How does a nanobody grip a surface where greasy and charged side chains lie close together? This site, on a phage tail assembly protein from Micrococcales, mixes both kinds across helices and loops, and any polar group covered there needs a substitute for the water it loses. Every structure and outcome here is computed, and none is confirmed by experiment.

Target sequence: MATRRTSEKPKYQVVDGKLHAQTPEGEIILPLRFKTKLIRAARDIKNGQGDELDQFFYIIDALGDFDTLAVIDELDFVEETTPLVMEFFKAFGEQQRATTGESRASSN

Starting nanobody: QVQLVESGGALVQPGGSLRLSCAASGFDAGYFSRRWYRQAPGKEREWVAGMSGLVRSPSYEDSVKGRFTISRDDARNTVYLQMNSLKPEDTAVYYCNVGVLNNYWGQGTQVTVSS

Here is the predicted structure of the unmutated complex.
Amino acid sequence: MATRRTSEKPKYQVVDGKLHAQTPEGEIILPLRFKTKLIRAARDIKNGQGDELDQFFYIIDALGDFDTLAVIDELDFVEETTPLVMEFFKAFGEQQRATTGESRASSN
Amino acid sequence: QVQLVESGGALVQPGGSLRLSCAASGFDAGYFSRRWYRQAPGKEREWVAGMSGLVRSPSYEDSVKGRFTISRDDARNTVYLQMNSLKPEDTAVYYCNVGVLNNYWGQGTQVTVSS
């Protein structure tokens, strides 16, 4: 369930390996680590031509967190959902770069 | 302000090679899917090649597989299309695209393959 706290938190921040987003409908917390099977499936939707919105919702639906989906579904698409999707992919990419340690083949 | 600027289009002979560039500014496009499209005169714009944002894997339309290679340089916020073994049917304006927010497009770069 999204928090009702109205503190001066950043709009987006990564805390303990999860993306925290402050929205008018509450706080959304998204994981940034996933099993390879889920990432491969998300990559392959629409024969590899899925955009970031397609991939985002595929992943979020697969997590089964219906409370988080309910918050997302009430957001303004242009002003809130689209930036959230962009921040998710940015945070996911940053998490990968941090864990691989640049060019390590057997990253943790 | 997000901008995408294509460059590298030229007139070349059949069998020649070109490298197209698409430089992004105003936003780090390296986290998102990057795509190349082309449009020949009188035809609809069609997808040519793409690179997934999630796993950075390339994909290609069948007629260009083995001839075209998409790549990226994150330090310059740029994606490339290396085009080898060019044919007259590759003649088109080539556009790059980032499809997440507002479906951003460049203004295009002309490739002409003619003997």

Numbering runs sequentially along each chain, without an antibody scheme. Each variant is compared with the working design, the best so far.

Is the variant with isoleucine in place of Gly30 a stronger or weaker binder than the starting design?

Prediction: Stronger. In the binder's CDR1, glycine has no steady target contact, while isoleucine grazes target Arg97 and Arg104. Such light contact hardly explains the gain, though a branched residue may stiffen the loop. The swap is kept.

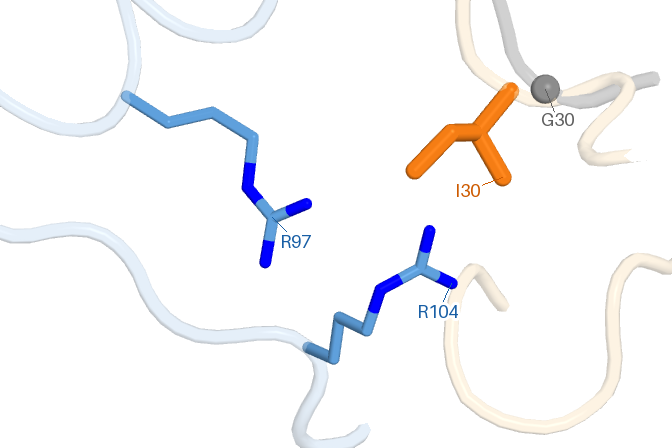
Isoleucine (orange) in place of Gly30 (gray), with target Arg97 and Arg104 (blue). Dashes in these pictures mark polar contacts in a single prediction; the text goes by what most predictions agree on, which may be fewer bonds.

Which direction does affinity move with arginine in place of Asn102?

Prediction: Upward. This CDR3 asparagine hydrogen-bonds to target Asp51. Arginine lies against target Asp51 and Leu53 and forms salt bridges with Asp51 and Asp54, so a long cation seems to suit this acidic patch. It joins the working design.

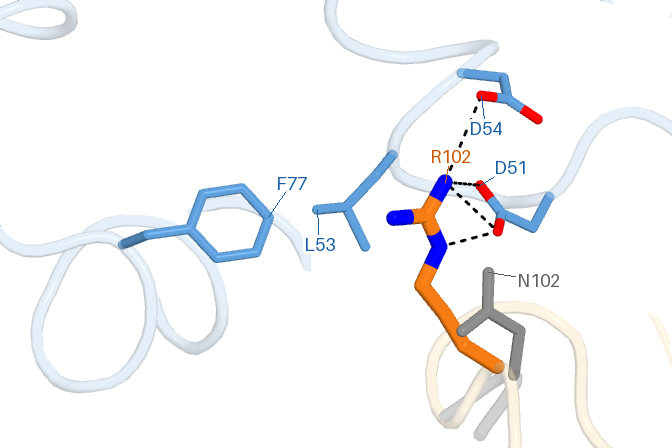
Arginine in place of Asn102, with target Asp51, Leu53 and Asp54.

Suppose glutamate stands in place of Gly99. Does the nanobody become a poorer binder?

Prediction: Yes, a much poorer one. This CDR3 glycine just brushes target Asp51 and Glu52, and the variant has no reliable placement. Crowding and repulsion between acids are both plausible causes. Glycine stays.

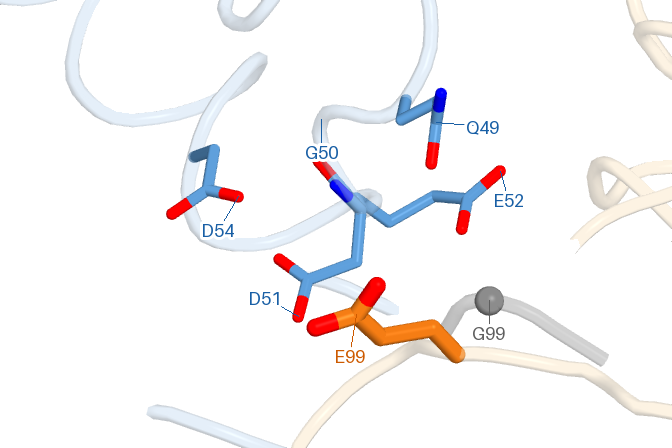
Glutamate in place of Gly99, overlaid on the earlier pose, with target Asp51, Glu52 and Asp54.

Is a variant with histidine in place of Tyr31, tyrosine in place of Leu54, aspartate in place of Gly99 and threonine in place of Val100 stronger or weaker than the working design?

Prediction: Far weaker, with no dependable binding geometry. The swaps involve Tyr31's hydrogen bond to target Glu94, Leu54's hydrophobic contacts, Gly99's acidic surroundings and Val100's packing against target Glu52 and Met86. This variant cannot apportion the blame, and all four are dropped.

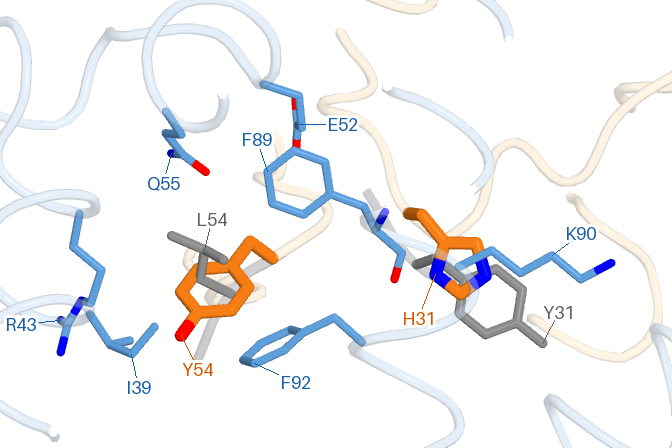
Tyrosine in place of Leu54 and histidine in place of Tyr31, with target Ile39, Phe89, Lys90 and Phe92.

Which way does affinity go with valine in place of Gly99?

Prediction: Sharply downward. Valine brings no charge toward target Asp51 and Glu52, yet the complex again becomes uncertain. Repulsion alone cannot explain this position, which may need glycine's small size or backbone freedom. Valine is discarded.

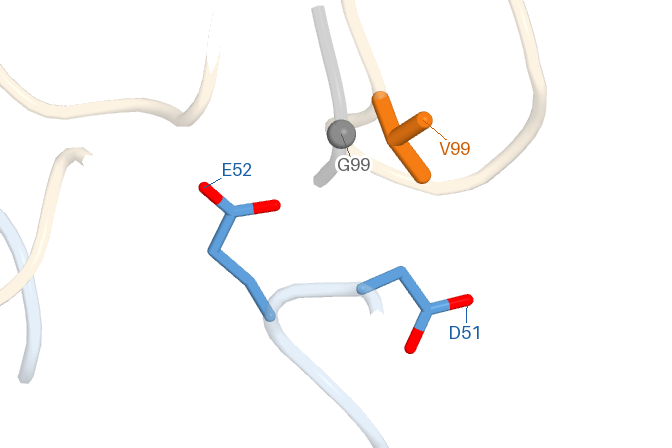
Valine in place of Gly99, with target Asp51 and Glu52.

Suppose lysine is present in place of Ile30. Does binding suffer?

Prediction: Yes, severely. Where isoleucine skims target Arg97, lysine sets a positive charge beside another, and repulsion is the likely cost. The working design keeps isoleucine.

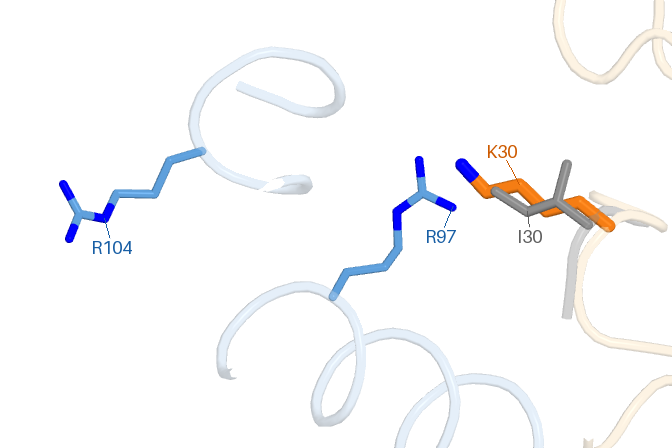
Lysine in place of Ile30, with target Arg97 and Arg104.

Is the variant with valine in place of Phe32 a stronger or weaker binder?

Prediction: Much weaker. The CDR1 ring rests against target Glu52, Met86 and Phe89. Valine is probably too short to span them, and no convincing pose emerges. The swap is rejected.

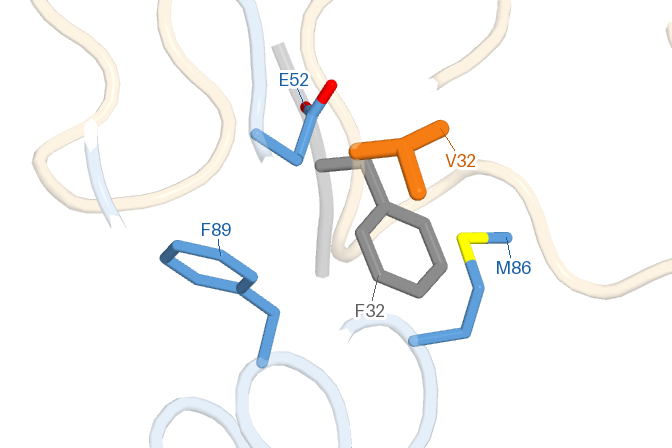
Valine in place of Phe32, with target Glu52, Met86 and Phe89.

Where does affinity move with tyrosine in place of Leu54 as the only swap?

Prediction: Steeply downward. This CDR2 leucine nestles among target Ile39, Ala42, Gln55, Phe89 and Phe92. Tyrosine gains a hydrogen bond to Gln55 but loses Ala42, suggesting that a rigid, polar-tipped ring fits this mostly greasy pocket badly. It is not carried forward.

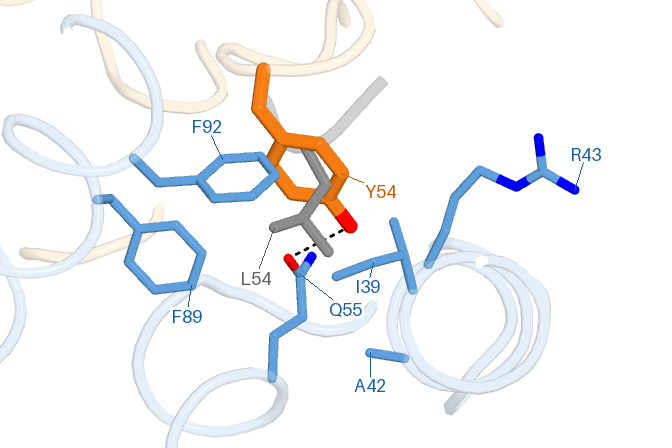
Tyrosine in place of Leu54, with target Ile39, Ala42, Gln55, Phe89 and Phe92.

Suppose tyrosine stands in place of Phe32. Is the result a poorer binder?

Prediction: No, a better one. The ring keeps its contacts with target Glu52, Met86 and Phe89 and adds a hydrogen bond to the Met86 backbone. The hydroxyl apparently finds a partner at no cost to packing. Tyr32 is adopted.

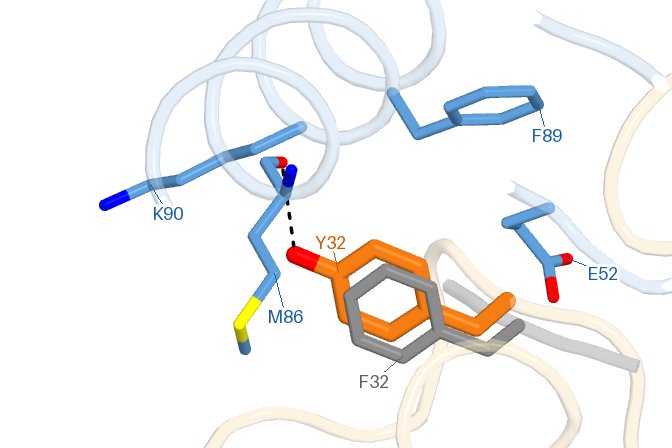
Tyrosine in place of Phe32, with target Glu52, Met86 and Phe89.

Does tyrosine in place of Val100 make a stronger or weaker binder?

Prediction: A far weaker one. This CDR3 valine touches target Glu52 and Met86, and its backbone hydrogen-bonds to Glu52. The variant cannot be placed with confidence, perhaps because the ring is too bulky for so close an approach. Valine remains.

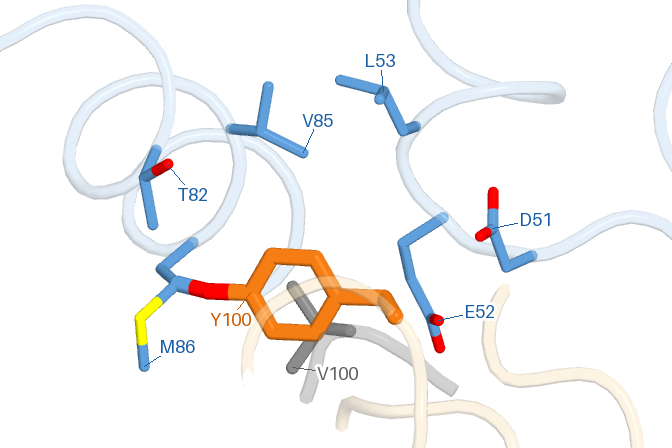
Tyrosine in place of Val100, with target Glu52 and Met86.

Which direction does affinity take with alanine in place of Tyr32?

Prediction: Far downward. A methyl group cannot reproduce the ring's packing or its hydrogen bond to target Met86, and the pose becomes unreliable. As with valine, the missing aromatic surface seems responsible. Tyr32 is retained.

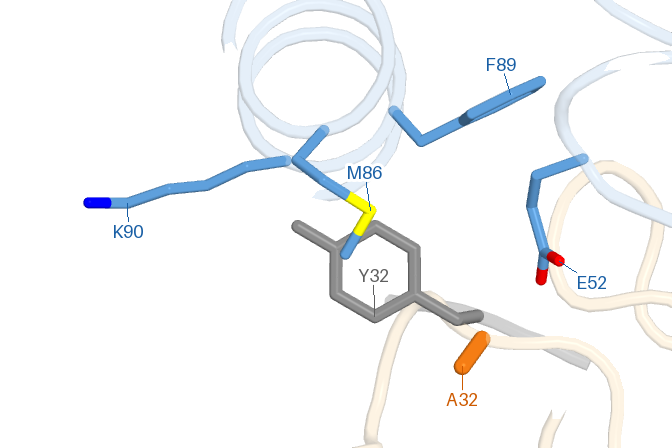
Alanine in place of Tyr32, with target Glu52, Met86 and Phe89.

Suppose the binder has threonine in place of Tyr31, methionine in place of Arg56, and leucine in place of both Ser57 and Gly99. Does it bind more poorly?

Prediction: Yes, much more poorly, and its placement is uncertain. Beforehand, Tyr31 lies along target Lys90, Gly93 and Glu94, Arg56 meets target Arg97 despite their like charges, and Ser57 grazes target Arg43. Losing Gly99 could suffice, so the other swaps cannot be judged. None is kept.

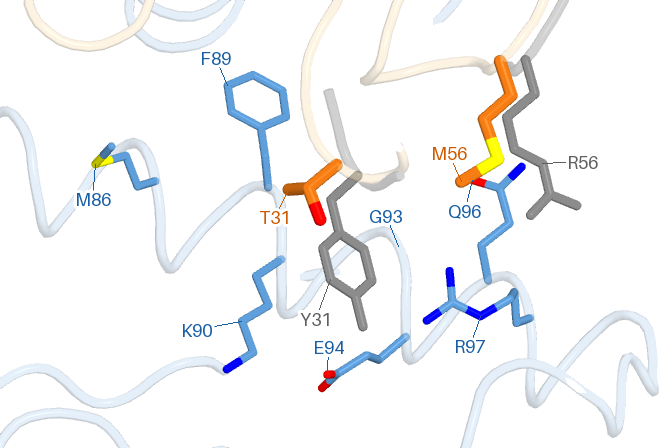
Threonine in place of Tyr31 and methionine in place of Arg56, with target Lys90, Glu94 and Arg97.

Is the variant with tyrosine in place of Gly99 stronger or weaker than the working design?

Prediction: Weaker. The pose shifts, and tyrosine meets target Leu53 and Met86 instead of glycine's acidic neighbors. Binder Ser57 and Leu101 gain contacts, but Leu54 leaves target Ala42, and hydrogen bonds from Arg35 to target Gln49 and Val100 to target Glu52 disappear. The new packing may explain why tyrosine costs less than the smaller valine. Glycine still stays.

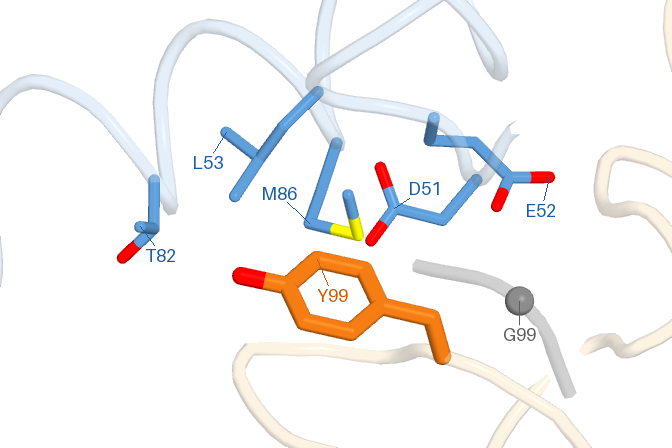
Tyrosine in place of Gly99, with target Glu52, Leu53 and Met86.

Which way does affinity move with asparagine in place of Ser33?

Prediction: Nowhere; it stays about level. Both CDR1 residues hydrogen-bond to target Glu52 through backbone and side chain. Asparagine adds packing there and a bond to target Gln55, while binder Leu54 loses target Ile39, possibly cancelling the benefit. Serine is retained.

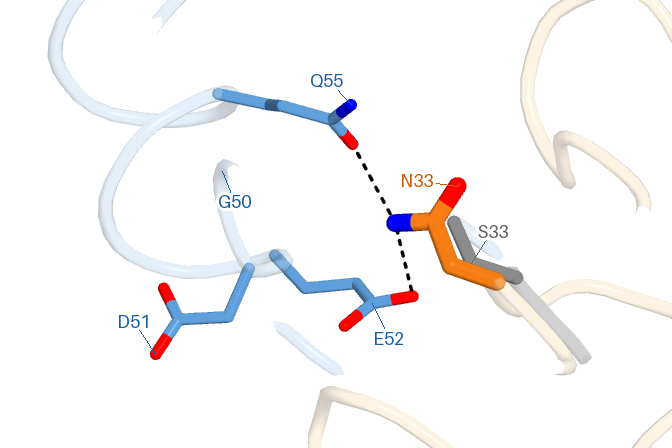
Asparagine in place of Ser33, with target Glu52 and Gln55.

Suppose aspartate is present in place of Val55. Does the nanobody become a poorer binder?

Prediction: No, a better one. This CDR2 valine leans on target Arg43, whereas aspartate forms a salt bridge with it, and binder Ser52 and Leu54 also come against that arginine. Charge pairing probably drives the gain. Asp55 is carried forward.

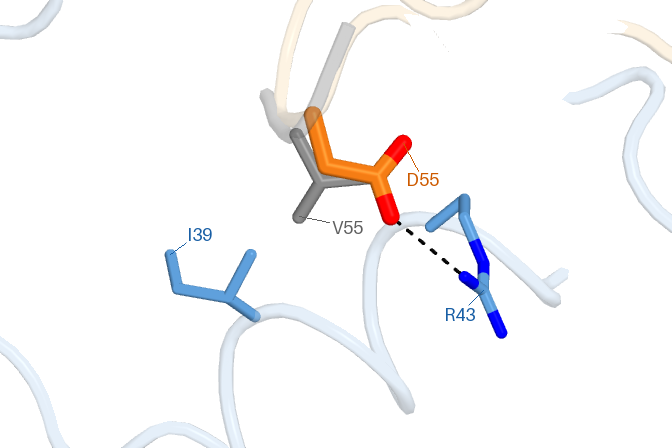
Aspartate in place of Val55, with target Ile39 and Arg43.

Is a variant with histidine in place of Arg35, methionine in place of Leu54, tyrosine in place of Ser57 and aspartate in place of Asn103 a stronger or weaker binder?

Prediction: Stronger. Met54 keeps target Ile39, Phe89 and Phe92 and trades Ala42, Arg43 and Gln55 for Phe34 and Ile59, as though its flexible chain reaches deeper into the pocket. Tyr57 rests against target Arg43, which serine only brushes. His35 touches target Gln49, giving up arginine's hydrogen bonds to that loop's backbone, and Asp103 has no steady contact.

Elsewhere, binder Asp55 gains target Ile39, binder Ser52 loses target Arg43, and binder Arg102 loses its bridge to target Asp54. All four swaps are kept, and none can take individual credit.

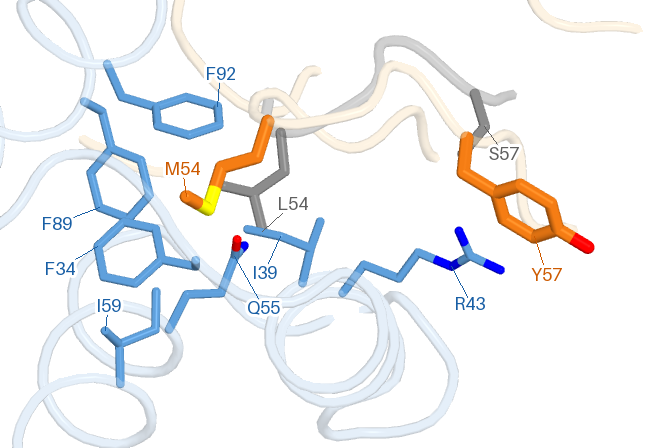
Methionine in place of Leu54 and tyrosine in place of Ser57, with target Phe34, Ile39, Arg43 and Ile59.

This last variant is the best overall, with a confidently modelled interface and predicted binding far stronger than at the start. It carries Ile30, Tyr32, His35, Met54, Asp55, Tyr57, Arg102 and Asp103.

Final nanobody: QVQLVESGGALVQPGGSLRLSCAASGFDAIYYSRHWYRQAPGKEREWVAGMSGMDRYPSYEDSVKGRFTISRDDARNTVYLQMNSLKPEDTAVYYCNVGVLRDYWGQGTQVTVSS

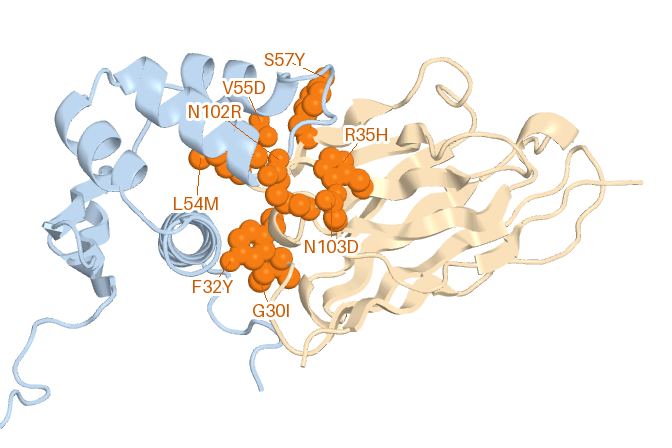
The final complex, with the target pale blue, the binder pale orange and side chains changed from the start as orange spheres.

The predictions favor a binder with an aromatic ring at position 32, preferably tyrosine, against target Met86 and Phe89, and a flexible hydrophobic chain at 54, methionine or leucine, beside target Ile39 and Phe92. Around these they favor complementary charges: aspartate at 55 for target Arg43, and arginine at 102 for target Asp51. Binder Ser33 and Val100 hydrogen-bond to target Glu52, and Tyr31 to target Glu94 and Arg97, while Tyr57 covers target Arg43 and His35 and framework Trp47 meet target Gln49. Isoleucine is preferred at 30 and glycine at 99. The swaps expected to weaken binding are a positive charge at 30, a small side chain at 32, tyrosine at 54 or 100, and every tested replacement for Gly99.